How does a small protein grip a β-sheet? Along the edge, backbone groups need hydrogen-bond partners in the right register, while on the face, oily side chains lie among charged and polar ones. Our target is a pYEATS domain-containing protein from Flavobacteriaceae.

Target sequence: MKATRFKINKGFENYNISQSYEYIGDDYWDWAVWIEAKKEDLEKIEFVTYNLHHTFINPVRVIKDRESKFKLETSGWGTFTIYAILTFTNNTIIQLEHELELEYPKKTLKSTKKK

We begin with this 94-residue minibinder: QKKRYILILVLRKEGDKYKVSMKAYDKDGNDVGDKFKIINVKSGKDFVEVEIEDDDGKKYKYIIEIDPDDEKFNGIIDPDKDNSIIIAAIKIEQ

Co-folded model of the target and the binder:
């Protein structure tokens, strides 16, 4: 039985996590994440497993829809690190991390004092 | 039934060592954590070795190399082609 080895890879990868969000009021956002890559590279992915913050119901989400770039759409209130496990058709696995960013609308007049 | 599982290994740093816990899911996202148990852990400041046993008695060994100055993991996993269908993710917590 061989051991499975995980190694930190700091080189460039052809895959990124992208996000979008929309504030819907009361400290709550609709948000989405997906895999940004060239079409030929998306075709190599069998599915993506997103690991969300433990406070989510069913925090492990498996997305198989390549046409949406393996998009996960959900909602929430906090920022956290999202982990994406890209499982390729050749059984290679890439793990990506993305820090979810949610910002409030800029409707409040800012009060910045000059230094 | 396909035998692909997603194992999430949570590494919690304690001094120069790590404590390891695990959550397990099938490829559809169902919790199957009761199918696996950790049976051995070795760790240092730059590595974790964890041994896991499934409910059929099959054993899996994972070796995680950690940069001590990098408190998160991005990486490539090159699994054994004859390996059972277990996919591991790594989460490092303080």
């Amino acid at each position: 039985m061989k051991a499975t080895r995980f190694k930190i890879n700091k080189g460039f990868e052809n895959y990124n996590i992208s996000q979008s969000y929309e504030y819907i009021g009361d400290d709550y956002w609709d948000w989405a994440v997906w895999i940004e890559a060239k079409k030929e590279d998306l075709e190599k992915i069998e599915f993506v497993t997103y690991n969300l913050h433990h406070t989510f119901i069913n925090p492990v989400r498996v997305i198989k829809d390549r046409e949406s770039k393996f998009k996960l759409e959900t909602s929430g209130w906090g920022t956290f690190t999202i982990y994406a496990i890209l499982t390729f058709t050749n059984n290679t696995i890439i793990q990506l991390e993305h820090e979810l960013e949610l910002e409030y609308p800029k409707k409040t007049l800012k009060s910045t004092k000059k230094k | 039934q396909k035998k692909r599982y997603i194992l999430i290994l949570v590494l919690r740093k304690e001094g120069d060592k790590y404590k390891v816990s695990m959550k397990a899911y099938d490829k559809d996202g169902n919790d199957v954590g009761d199918k696996f148990k950790i049976i051995n852990v070795k760790s240092g400041k730059d590595f974790v070795e964890v041994e896991i046993e499934d409910d059929d008695g099959k054993k899996y060994k994972y070796i995680i190399e950690i940069d001590p100055d990098d408190e998160k993991f991005n990486g490539i996993i090159d699994p054994d082609k004859d390996n059972s269908i277990i996919i591991a993710a790594i989460k490092i917590e303080q």

Its strand 5 pairs with the backbone of target T4 and F6, and its strand 6 rests against target F6, Y83 and I85. Each round edits the best design so far, which we call the template. All structures here, and all verdicts on binding, are computed rather than measured.

## Round 1: G75→V

Binder G75, in a loop, only grazes target K7, I8 and Q95 and their neighbours. Prediction places G75→V below the template. The variant finds no reliable pose, perhaps because branched valine restricts a bend that glycine allows.

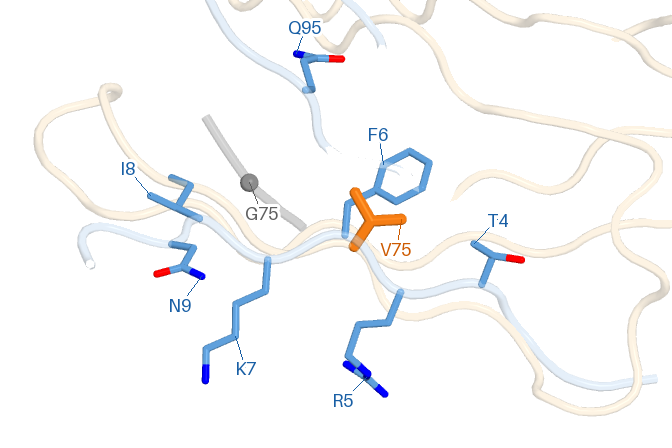
G75→V laid onto the earlier pose near target K7, I8 and Q95, with the old side chain gray, the new one orange and target residues blue. In every panel, a dashed line is a polar contact in that particular model; the text counts only contacts that most of the models share.

## Round 2: D80→R

Binder D80, another loop residue, brushes target K2. D80→R yields a looser predicted binder, with no dependable placement. Putting a positive charge near that lysine may be the trouble.

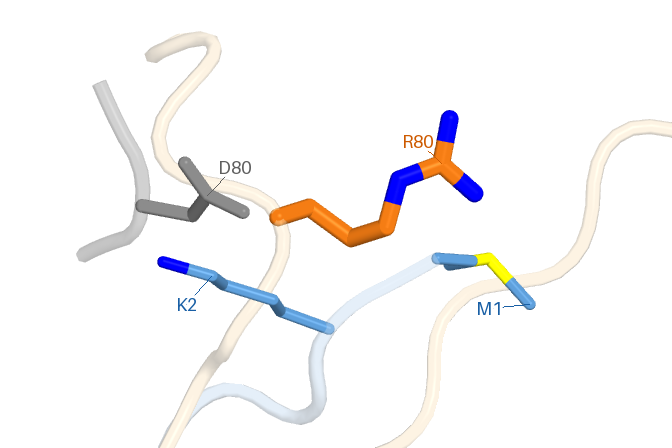
D80→R laid onto the earlier pose beside target M1 and K2.

## Round 3: E65→L

On binder strand 5, E65 makes a salt bridge with target R5 and a backbone hydrogen bond with target F6. Following E65→L, computed affinity decreases. The pose becomes uncertain, plausibly because leucine offers the arginine no countercharge.

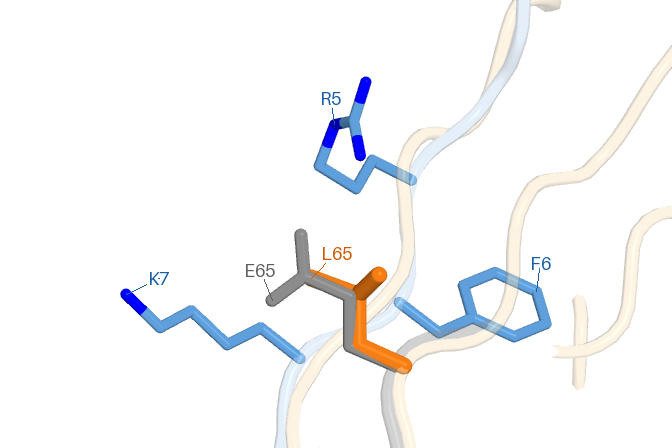
E65→L laid onto the earlier pose by target R5, F6 and K7.

## Round 4: E65→F

Now the same glutamate, partner to target R5 and F6, becomes aromatic. Were the binder to take on E65→F, we would expect a loss of binding. Again no clear pose emerges. A ring can stack against arginine, but here that seems a poor substitute for the salt bridge.

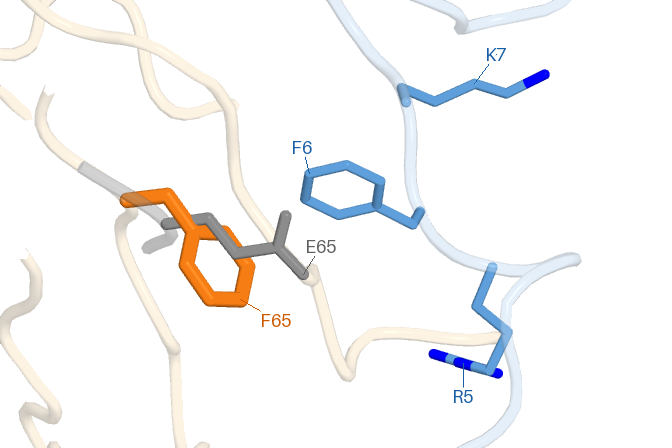
E65→F with target R5, F6 and K7.

## Round 5: G75→N

We return to binder G75 and its glancing contacts around target I8 and Q95. Modelling puts G75→N above the template, and we carry it forward.

The asparagine has no steady partner, but the pose shifts. Binder I6 gains target F47 and V62, and binder I64 gains target I8, while contacts from binder I77, I90 and K91 to target F6, Q95 and Y83, respectively, are lost. Asparagine tolerates glycine-like backbone angles far better than valine does, so the benefit may come through loop shape.

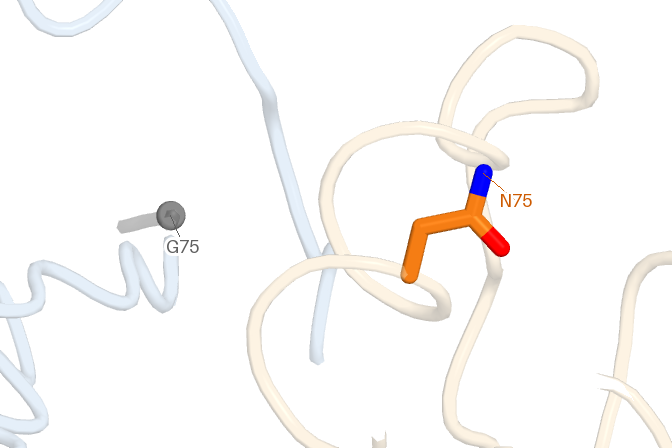
G75→N, with the old binder laid onto the new pose and no target residue close enough to draw.

## Round 6: A88→L

Binder A88, on strand 6, only just reaches target I93. A88→L gives a binder predicted to hold less tightly. Yet the leucine packs against target I8 and I93, and binder A89 gains target T49. These added contacts do not explain the decline.

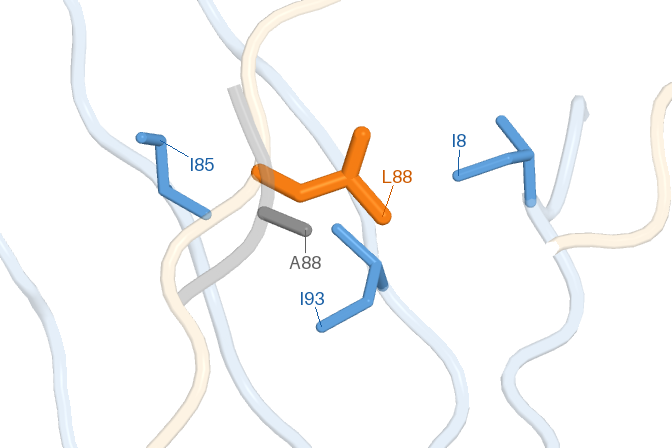
A88→L among target I8, I85 and I93.

## Round 7: I76→N

In the binder's loop, I76 lies against target E97 and hydrogen-bonds through backbone to target Y83. With I76→N, predicted affinity increases, making this the template.

N76 holds no lasting contact. Binder I66 gains target I8, while binder I87 loses a backbone hydrogen bond to target Q95 and binder A89 leaves target F47. A polar residue may simply suit this loop better, though the contacts leave the cause open.

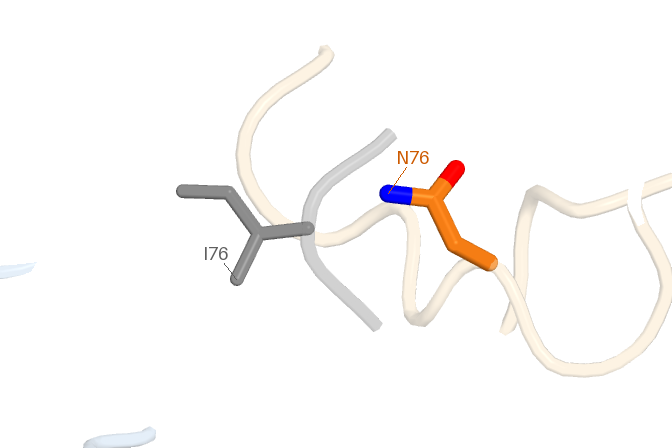
I76→N, with the old binder laid onto the new pose and no target residue near enough to show.

## Round 8: N75→M + A89→L

In the current template, binder N75 hydrogen-bonds to target Q95. Binder A89, on strand 6, sits against target T49 and I85, with a backbone hydrogen bond to target T87. Adopting N75→M + A89→L would bring a large predicted loss of binding. No trustworthy pose remains. Losing the amide or crowding the sheet could be responsible, and we cannot separate the two.

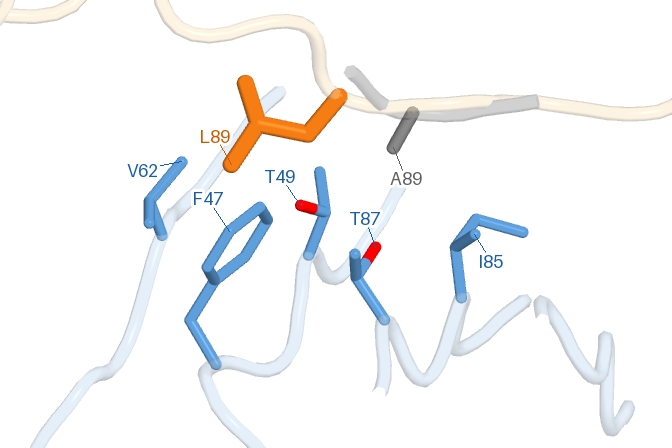
A89→L with target F47, T49, V62, I85 and T87.

## Round 9: I90→Q

Binder I90, on strand 6, presses against the ring of target F6. The calculation ranks I90→Q far below the template. Glutamine still touches the ring, but the pose moves: binder I66 and I86 lose target I8, and binder I87 loses target I85. New contacts with target F47, N51 and I85 evidently do not compensate. A polar amide probably fits this oily spot badly.

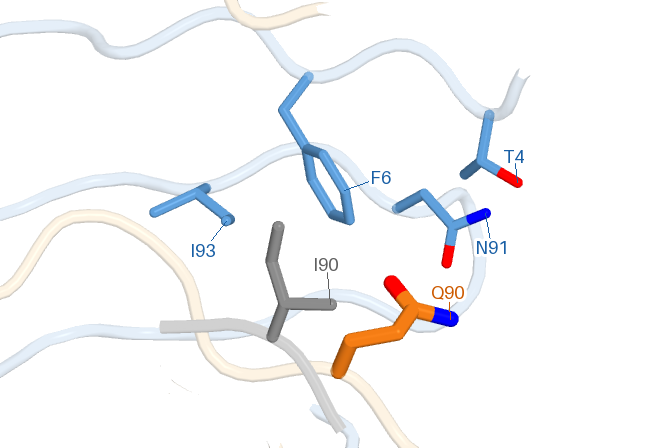
I90→Q near target T4, F6, N91 and I93.

## Round 10: I90→G

Next we remove that same side chain from its place against target F6. I90→G yields a much looser binder in the model, with no settled pose. Glycine presumably leaves the ring uncovered and may also loosen the strand.

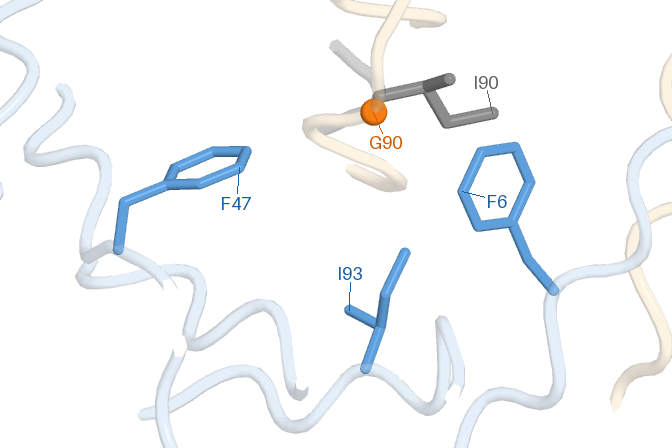
I90→G with target F6, F47 and I93.

## Round 11: I90→E

Here binder I90, the neighbour of target F6, gives way to an acid. Expected affinity after I90→E falls sharply, and the binder cannot be placed reliably. Burying a charge is costly, and all three replacements point to a need for hydrophobic bulk.

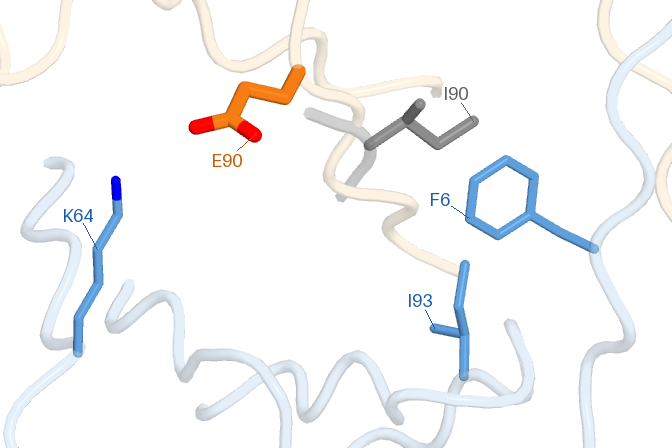
I90→E laid onto the earlier pose near target F6, K64 and I93.

## Round 12: A88→T

Binder A88 now lightly touches target I8 and I93. If the binder took on A88→T, the predicted loss would be large. Threonine meets target F47 in a shifted pose, and binder I66 loses target I8. Since leucine also fared poorly, this position may need to stay small.

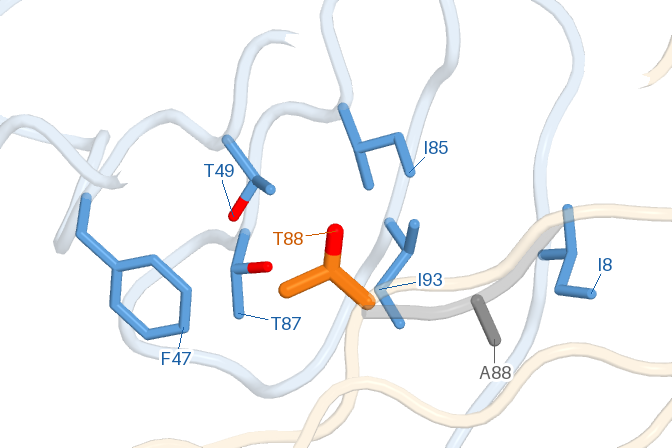
A88→T with target I8, F47, I85 and I93.

## Round 13: K61→E + D70→V

Binder K61, on strand 5, contacts target M1 and A3 and pairs with the backbone of target T4. Binder D70, in a loop, rests on target K10. Computation places K61→E + D70→V above the template, so both edits stay.

E61 keeps target A3 and T4, while V70 settles against target I8 and N9. Binder D67 adds backbone pairing with target I8, binder F73 meets target Q95, and binder N74 hydrogen-bonds to target Y83. Binder E51 and I66 lose target M1 and I8, respectively. Longer strand pairing and valine's packing could explain the gain, but neither edit is tested alone.

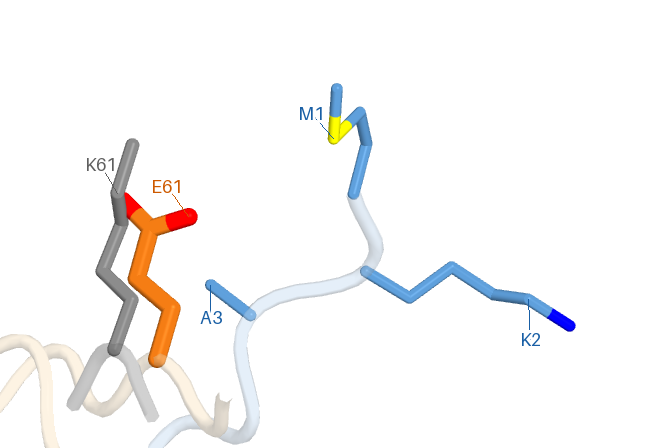
K61→E beside target M1, K2 and A3.

## Round 14: I66→F

Binder I66, on strand 5, is now only loosely in touch with target I8. I66→F produces a weaker predicted binder. The ring makes no fuller contact, while binder E65 loses its packing on target K7 and binder I86 loses target I8. The extra bulk may disturb its neighbours.

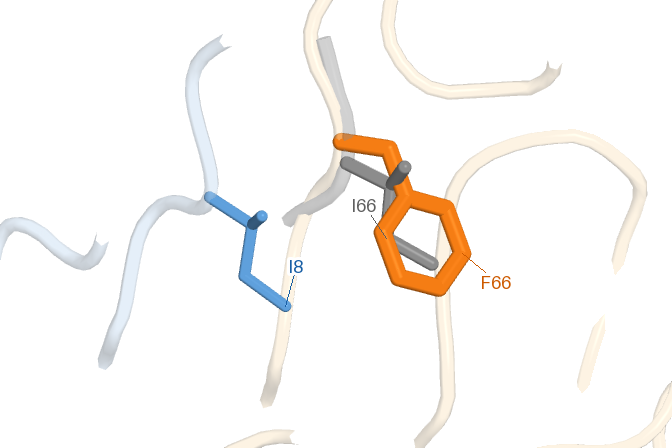
I66→F near target I8.

## Round 15: Y25→G

On binder strand 2, Y25 leans against target V60. Following Y25→G, computed affinity is about maintained, and the template keeps its tyrosine. The V60 contact disappears, while binder E61 picks up target M1. The ring appears to add little to binding.

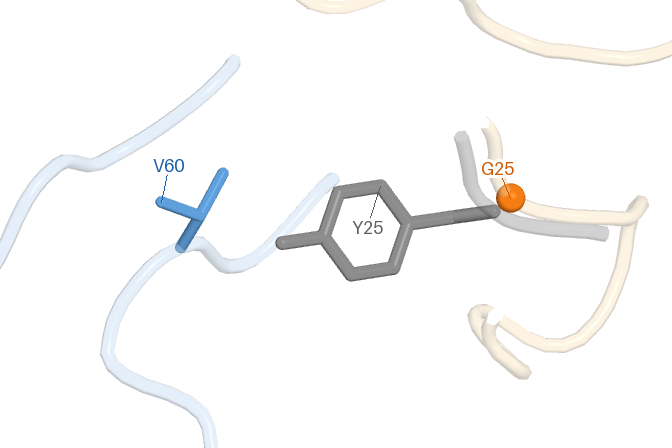
Y25→G beside target V60.

## Round 16: E61→T

Binder E61 touches target A3 and pairs with the backbone of target T4. Were it to become threonine, we would expect essentially no change in binding, so the template stands. T61 preserves both contacts, suggesting that backbone matters more here than negative charge.

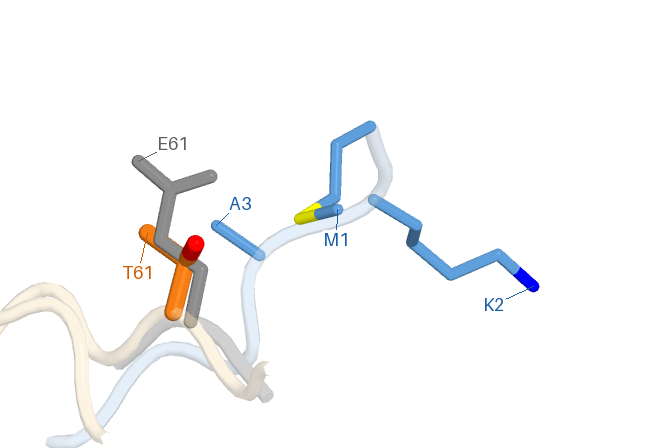
E61→T next to target M1, K2 and A3.

## What the target wants

The best design carries K61→E + D70→V + G75→N + I76→N. It has a confidently modelled interface and is predicted to bind far better than the starting design.

Final sequence: QKKRYILILVLRKEGDKYKVSMKAYDKDGNDVGDKFKIINVKSGKDFVEVEIEDDDGKKYEYIIEIDPDVEKFNNNIDPDKDNSIIIAAIKIEQ

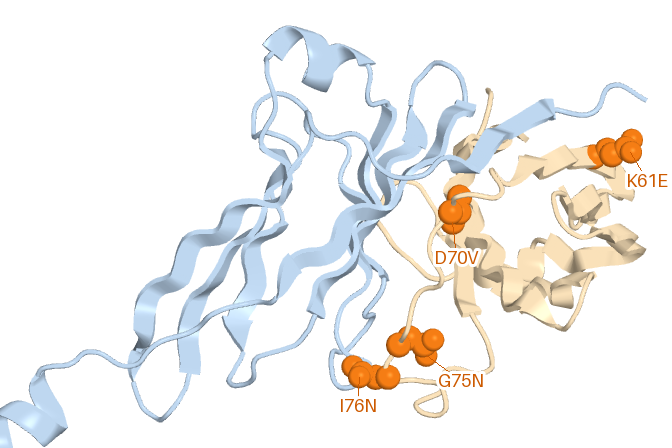
The final complex, with the target pale blue, the binder pale orange and side chains changed from the start as orange spheres.

The predictions favor a binder that pairs along the target's edge, with binder positions 61, 63, 65 and 67 meeting the backbone of target T4, F6 and I8. Position 65 does best as glutamate, opposite target R5, whereas position 61 accepts glutamate or threonine.

On the face, they favor hydrophobic bulk at binder 90, against target F6, and small alanine at binder 88. The best model also covers target I8 with binder I64, V70 and I86, and target F47 and I85 with binder A89, though those contributions are not isolated. Asparagine suits binder loop positions 75 and 76, and the ring at binder 25 seems dispensable.

They argue against polar residues or glycine at binder 90, oily replacements at 65, larger side chains at 66 or 88, valine at 75 and arginine at 80. In these models, an extra contact alone does not promise a tighter binder.